# Substitutions in a minibinder against ISG15

A valine on a short loop of the target sits among side chains from two binder helices. The target is the ubiquitin-like modifier ISG15 of Echeneis naucrates, and the binder is an 89-residue minibinder. Every structure here is predicted and every binding outcome is inferred from those structures, with nothing measured.

Target sequence: MEIFVSTVTESFSLTVQPQDTVGSLKLLIQQKVGAPPGQQRLVIDNGRRTELSDDSRQVQSYGLRSGSTVTLLVVQQNSDKFQIHLITDKGATHTYDVRAEETVAELKRRVEQRERVPVSQQRLVHQSQDLGEGRLVDYGVAAGSTIQLLLRLRGGPTH

Starting binder: SSKESEEKIIEEIIKILNKIIKYRYIFKSKKEVLKEIRKIAKLIKKLPKSREEKEEIAKLVLNYILFYGVLSKEEAKEVLKEIKEELKQ

The predicted pose of the binder on its target:
């Protein structure tokens, strides 16, 4: 079926199947506008405005049919911040404002600047789990979370 | 510094945009909403950015307004055209 994707300045068509997921629709939109699915918000108005908020649902379950227009909003993922508490290696507690999409690596760089602990010596622990690669939220870090800064033994020279 | 001034301008734009998105709870009419959009346009003009960058910010603002159904697409296009003309000055 043919649908239309619209912004203030753009309108383009896509061919989709009724059983395609919202997630797969967002991948097709990415090919046209470059924005990844996580930066896309979609709304349809079939007499009532409904956001296509569940990426796993089929587009037909939101009432999309041939000739439907979907309004696209491209957003930055990182506009909202929340507070966490870092217990330093010296036992002090410091507050950090972090973004929802912030990575462990980004936080470690901020900890280095503020706490003067080199990234290579940092071990960040949340709920008894070491934070490795990835986003803070992938480890269950949320508003009010406590992260412990522990020191690791220094490794040898990097080669 | 101009970096702190830019951040304050952006915060005010976001504050006004949040009011516009909730217009049925804050404003009596679309005329008042359009007045608030003109405040955003003046703030965008003050940003230490290129004209092209200011136009992209205006498009983003109006895409939010369209997404939340505050203006129709035709209304949002007309307002964007007015803002772009203002930025040429």
């Amino acid at each position: 079926m043919e649908i239309f994707v619209s912004t203030v300045t753009e309108s383009f068509s896509l061919t989709v199947q009724p059983q395609d997921t919202v997630g797969s629709l967002k991948l097709l939109i990415q090919q046209k506008v470059g924005a990844p699915p996580g930066q896309q918000r979609l709304v349809i108005d079939n007499g009532r405005r409904t956001e296509l908020s569940d990426d796993s649902r089929q587009v037909q379950s939101y009432g999309l049919r041939s000739g439907s227009t979907v309004t696209l909003l491209v957003v930055q993922q990182n506009s909202d911040k929340f507070q966490i508490h870092l217990i330093t290696d010296k036992g002090a507690t410091h507050t950090y404002d972090v973004r929802a999409e912030e990575t462990v690596a980004e936080l470690k760089r901020r900890v280095e600047q503020r706490e003067r602990v080199p990234v290579s010596q940092q071990r960040l622990v949340h709920q008894s789990q070491d934070l490795g690669e990835g986003r803070l939220v992938d480890y269950g870090v949320a508003a009010g979370s406590t992260i412990q800064l522990l020191l690791r033994l220094r490794g040898g020279p990097t080669h | 510094s101009s970096k702190e001034s830019e951040e304050k301008i952006i915060e005010e734009i976001i504050k006004i945009l949040n009011k516009i998105i909730k217009y049925r709870y804050i404003f009596k009419s679309k005329k008042e909403v359009l007045k608030e959009i003109r405040k955003i346009a003046k703030l965008i003009k003050k940003l230490p950015k290129s004209r092209e960058e200011k136009e992209e910010i205006a498009k983003l603002v109006l895409n939010y307004i369209l997404f939340y159904g505050v203006l129709s697409k035709e209304e949002a296009k007309e307002v964007l055209k007015e803002i772009k003309e203002e930025l040429k000055q």

That valine, V8, starts out touching binder N63 and L66 on helix 3 and A76, K77 and L80 on helix 4. Binder K73 hydrogen-bonds to the same stretch, while binder Y64, F67 and Y68 meet the neighbouring strands.

## Candidate 1: I16R

Against the starting design, I16R wins on predicted affinity. Neither side chain at this helix 1 position keeps a target contact, and binder F67 stops touching target E51, so the contacts do not explain the gain. I16R carries forward.

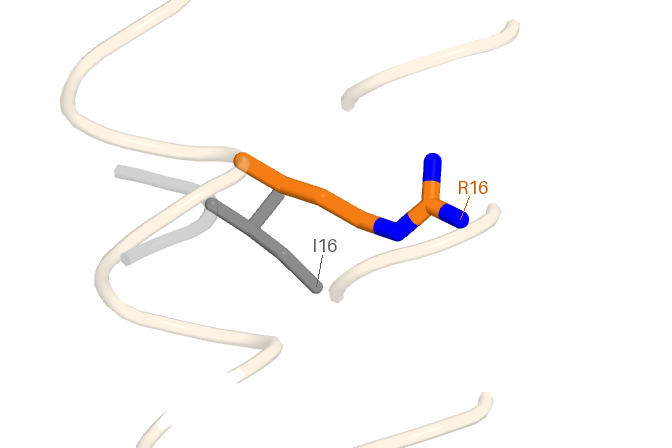
I16R has no target residue near enough to draw; close-ups show old side chains in gray, new ones in orange and target residues in blue. Dashes in these pictures mark polar contacts in a single prediction; the discussion ignores those that don't recur across predictions.

## Candidate 2: K15R+L60N+A76L

K15R+L60N+A76L behaves in the model as a severely compromised binder. Beforehand, K15 on helix 1 has no lasting target contact, L60 on helix 3 grazes target V74, and A76 rests on target V8. The variant cannot be placed reliably on the target, and no single substitution can be blamed.

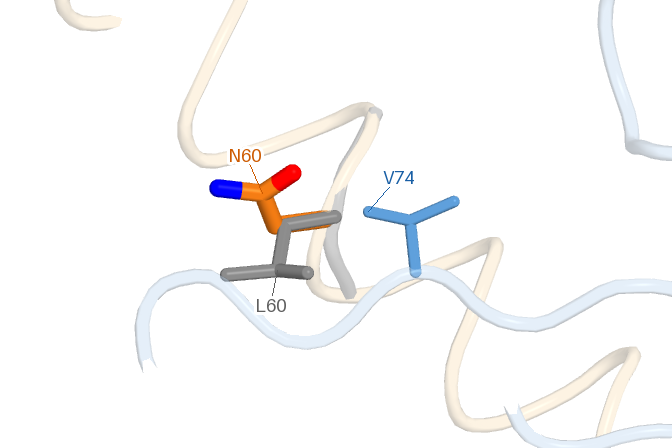
L60N is laid onto the earlier pose beside target V74.

## Candidate 3: K35R+L60N

The binder is altered by K35R+L60N, and its predicted grip loosens greatly. Again no dependable complex emerges. K35 on helix 2 is outside the interface, so suspicion falls on the recurring L60N, although leucine's light touch on target V74 hardly explains so large a loss.

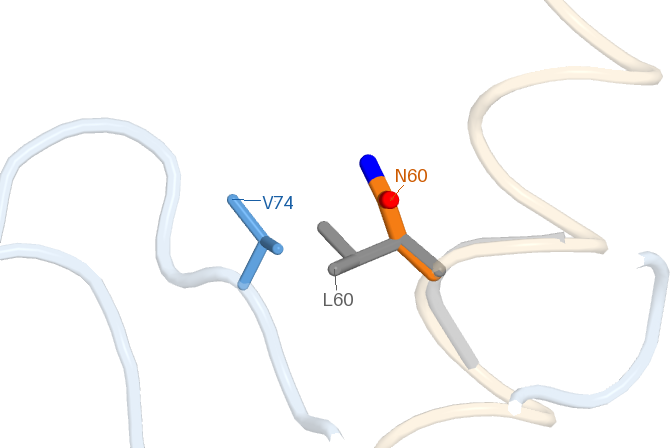
L60N appears with target V74, overlaid on the earlier pose.

## Candidate 4: K59I+A76L

For predicted binding, K59I+A76L is beneficial. Position 59 on helix 3 still lies against target T9, and position 76 against target V8. Binder F67 regains target E51, while binder K77 eases off V8. Branched, nonpolar side chains plausibly suit the methyl groups of this loop, though neither substitution is isolated. Both carry forward with I16R.

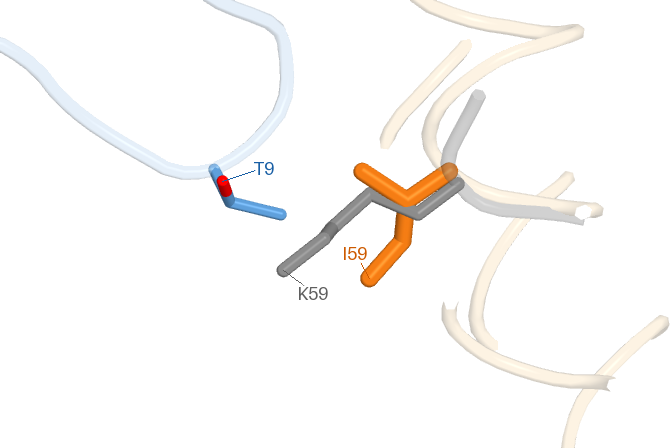
K59I is shown beside target T9.

## Candidate 5: N63D+L66A+F67L

Against the best design so far, N63D+L66A+F67L loses heavily on computed affinity. D63 preserves the hydrogen bond to the target V8 backbone, but A66 only brushes the surface where leucine covers target T7, V8 and T71. L67 picks up T71 but gives up target L42, E51 and its backbone bond to R49. Binder K73 also loses target E10. Thinner hydrophobic packing is a likely cause.

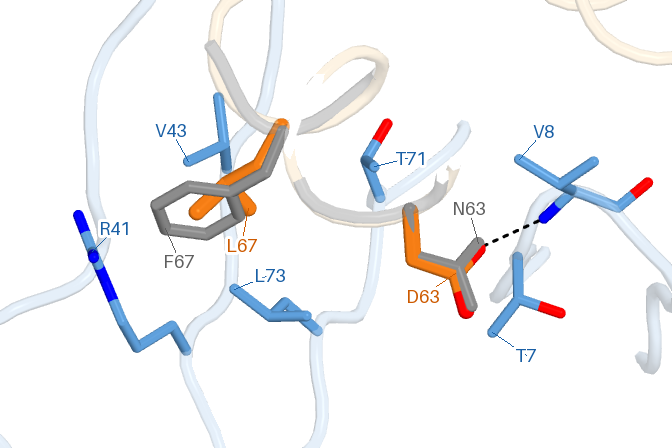
F67L and N63D are shown with target T7, V8, R41, V43, T71 and L73.

## Candidate 6: L60I+L62I

L60I+L62I is modelled as a much poorer binder. Position 60 loses its faint contact with target L73 and V74. Position 62 goes from grazing target V8 to pressing on it, while binder L76 loses its V8 packing. Two beta-branched residues may sit badly in helix 3 and disturb the fit.

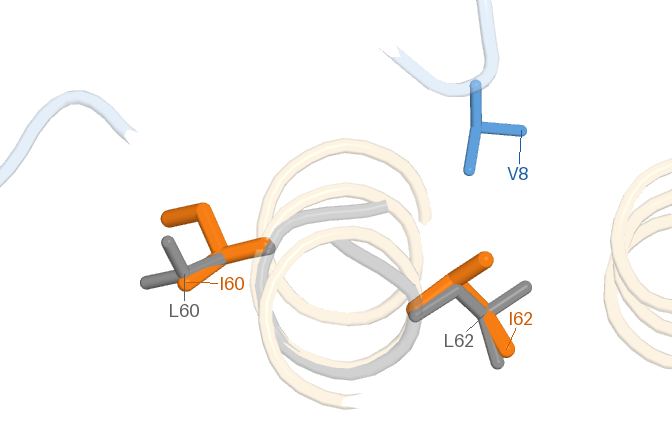
L62I and L60I are shown with target V8.

## Candidate 7: N63K+F67Y+K77V

With N63K+F67Y+K77V, the binder's expected hold weakens sharply. The prediction offers no trustworthy arrangement in which to read new contacts. Binder K77 only skims target V8 beforehand, so likelier causes are disruption of N63's bond to the V8 backbone or an added hydroxyl in F67's closely packed site.

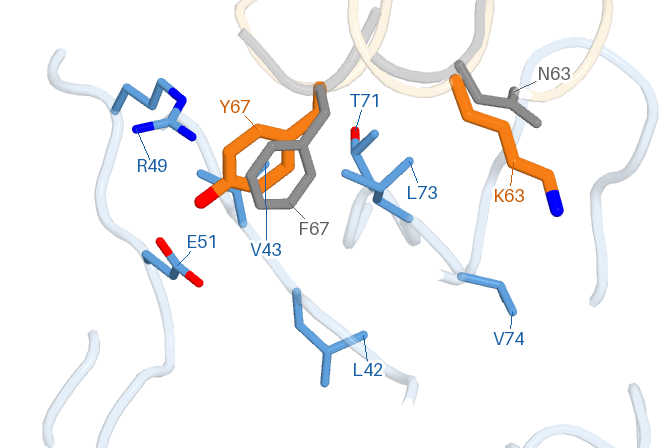
F67Y and N63K are laid onto the earlier pose near target L42, V43, R49, E51 and L73.

## Candidate 8: K28L+Y68D

For computed binding, K28L+Y68D is strongly detrimental, and the binder's placement becomes uncertain. K28 lies in a binder loop without steady target contact, whereas Y68 on helix 3 hydrogen-bonds to target R41. Aspartate complements arginine's charge but may be too short to reach it.

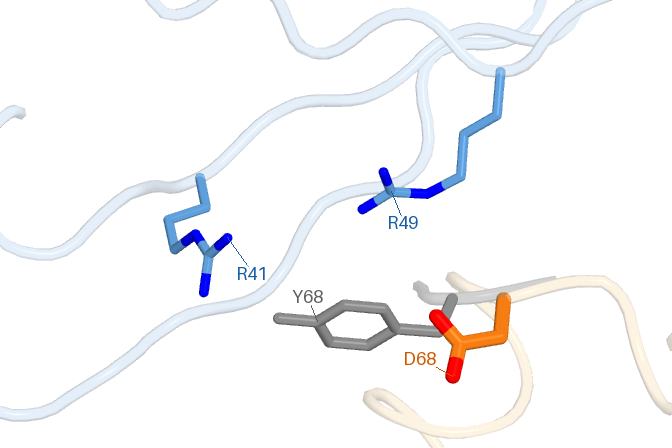
Y68D is overlaid on the earlier pose with target R41 and R49.

## Candidate 9: F67M+K73R

F67M+K73R loses to the best design so far on predicted affinity. M67 keeps target R41, V43, L73 and the backbone bond to R49, but drops L42 and E51. R73 still bonds to the target T7 and E10 backbone, yet loses the S6 bond and the packing on T7. Each replacement seems to reproduce only part of the original fit.

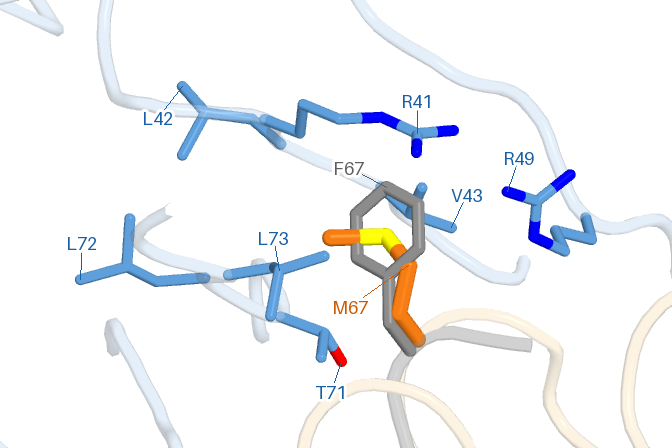
F67M is shown among target R41, L42, V43, R49 and T71 to L73.

## Candidate 10: L62F+Y68F+K73G

L62F+Y68F+K73G behaves as a badly impaired binder in the prediction, with no credible bound arrangement. F68 lacks the hydroxyl for bonding to target R41, and G73 has no side chain to reach target S6, T7 and E10. F62 adds bulk near target V8. Any of these could contribute.

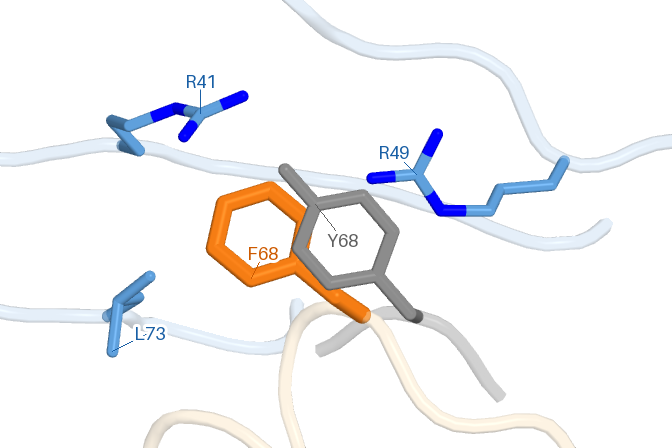
Y68F is laid onto the earlier pose with target R41, R49 and L73.

## Candidate 11: N63Y+Y64L+F67W

The binder takes on N63Y+Y64L+F67W, and its modelled grip slackens greatly. The original residues meet target V8, target L73 and the patch around target V43, respectively. The new contacts cannot be read with confidence, but large rings at 63 and 67 may crowd this face of helix 3.

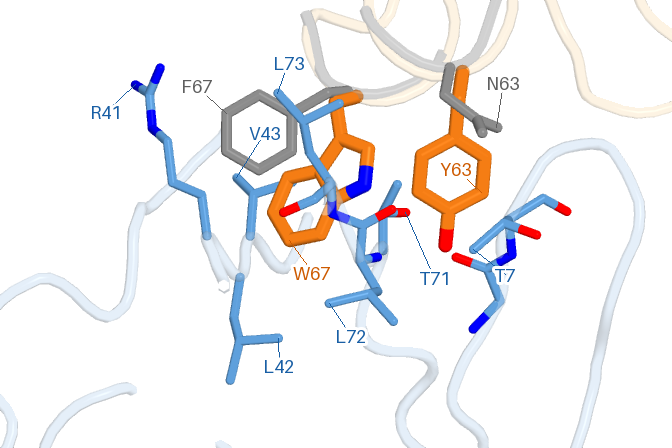
F67W and N63Y are overlaid on the earlier pose near target T7, R41, V43 and L73.

## Candidate 12: L60Q+N63Q+L66E

For expected binding, L60Q+N63Q+L66E is highly detrimental. Q60 makes no lasting target contact here, and Q63 touches target V8 without asparagine's hydrogen bond. E66 retains leucine's packing partners, bonds to the V8 backbone and uses its own backbone to bond to target R49. Those bonds may not repay the cost of burying a carboxylate, though the loss at 63 could matter as much.

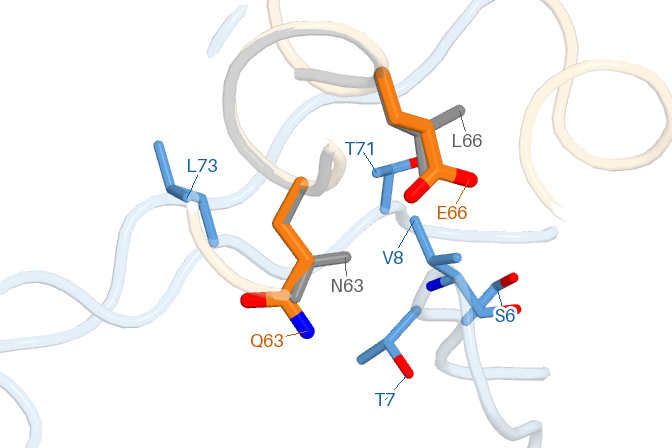
L66E and N63Q are shown with target S6, T7, V8, T71 and L73.

## Candidate 13: F67L+K73M

Against the best design so far, F67L+K73M loses by a wide margin on modelled affinity. L67 again trades target L42 and E51 for T71. M73 lies along target S6, T7 and V8 but cannot donate lysine's hydrogen bonds. Renewed contact between binder L80 and V8 apparently does not compensate.

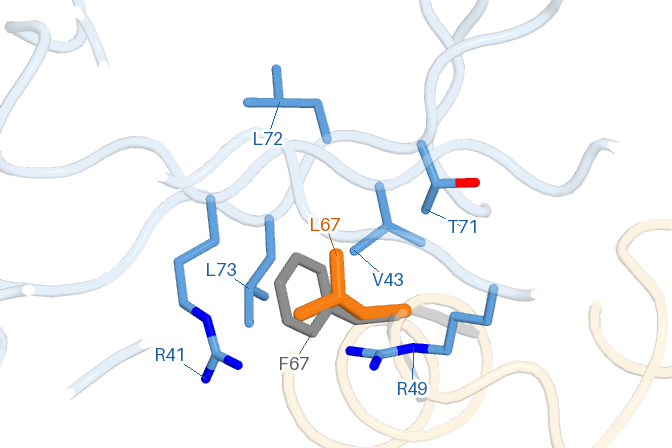
F67L is shown with target R41, V43, R49 and T71 to L73.

## Candidate 14: N63R

N63R is predicted to be a far weaker binder, with no reliable position on the target. This substitution stands alone, so the loss belongs to position 63. Asparagine's compact amide bonds to the target V8 backbone, and a long, charged arginine probably cannot fit the same space.

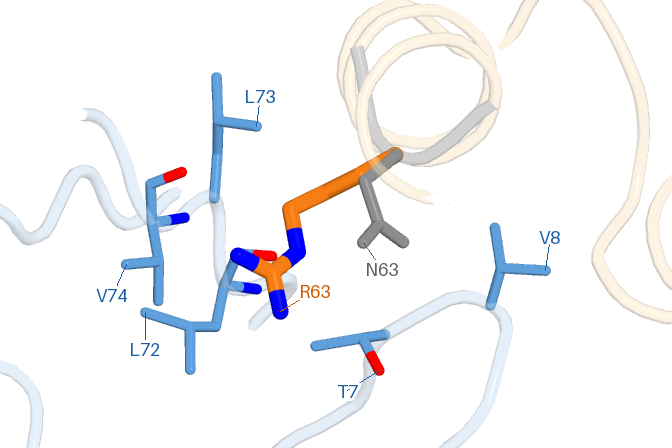
N63R is laid onto the earlier pose near target T7, V8 and L72 to V74.

## Candidate 15: N18R+A41G+L60Q

The binder is altered by N18R+A41G+L60Q, and its predicted grip tightens. Positions 18 on helix 1 and 41 on helix 2 have no steady target contact before or after. Where L60 only brushes target L73 and V74, Q60 hydrogen-bonds to the V74 backbone. Glutamine may reach where the shorter asparagine cannot, but its effect is not isolated, and the bond is absent in candidate 12. All three substitutions carry forward.

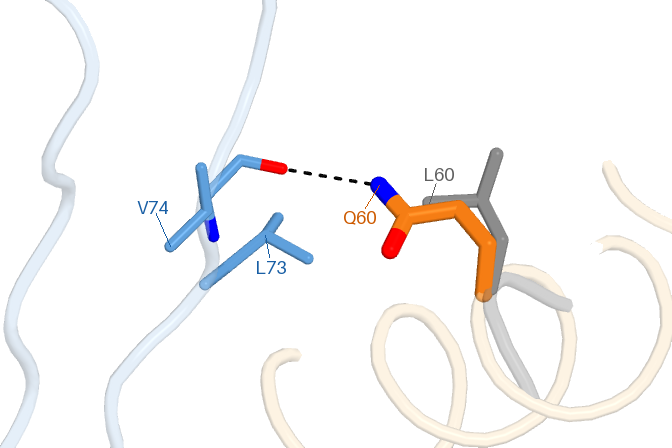
L60Q is shown beside target L73 and V74.

## Candidate 16: K22H+N63R

For modelled binding, K22H+N63R is severely detrimental, leaving no convincing complex. K22 on helix 1 has only a glancing contact with target D138 beforehand. Given candidate 14, N63R is probably enough to explain the loss, and the effect of K22H remains unknown.

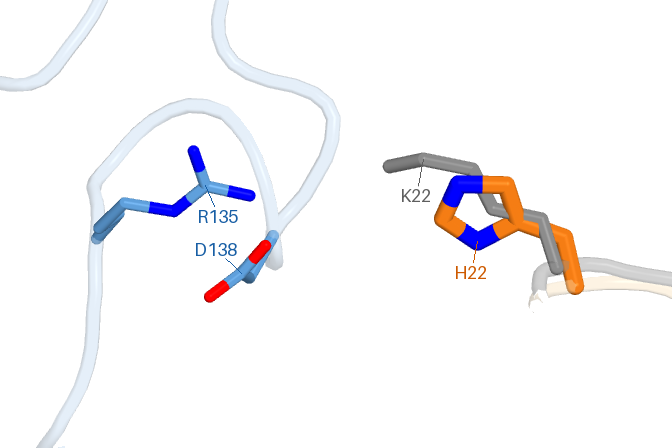
K22H is overlaid on the earlier pose with target R135 and D138.

## The resulting design

The best design overall is candidate 15, which carries I16R+N18R+A41G+K59I+L60Q+A76L. It is predicted to bind far better than the start, and its interface is modelled with confidence.

Final binder: SSKESEEKIIEEIIKRLRKIIKYRYIFKSKKEVLKEIRKIGKLIKKLPKSREEKEEIAIQVLNYILFYGVLSKEELKEVLKEIKEELKQ

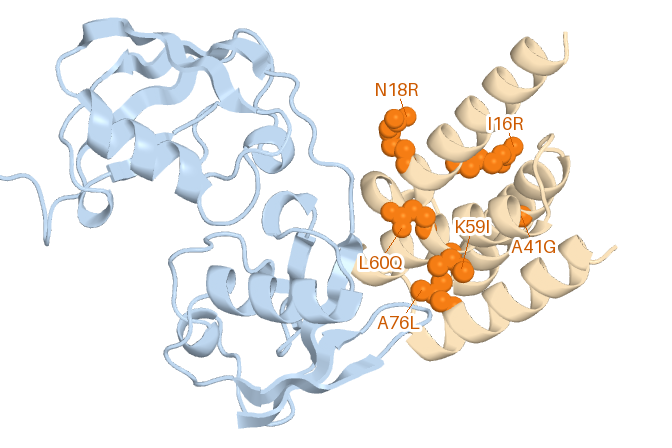
The final complex shows the target in pale blue, the binder in pale orange and side chains that differ from the start as orange spheres.

## What this target wants

The predictions favor nonpolar packing around the target's V8 loop, supplied by binder L66 and L76, with I59 against target T9. They also favor well-placed hydrogen bonds: a compact asparagine at binder 63 for the V8 backbone, and lysine at 73 for target S6 and the T7 and E10 backbone.

Across the strands, they favor phenylalanine at binder 67, spanning target R41, L42, V43, E51 and L73. Around it, binder Y64 covers target L73, binder Y68 bonds to target R41, and binder Q60 can reach the target V74 backbone.

The clearest thing to avoid is arginine at binder 63. On the evidence of combined substitutions, the predictions also disfavor the other replacements tried at 63, asparagine or isoleucine at 60, alanine or glutamate at 66, and even conservative changes to L62, F67, Y68 or K73.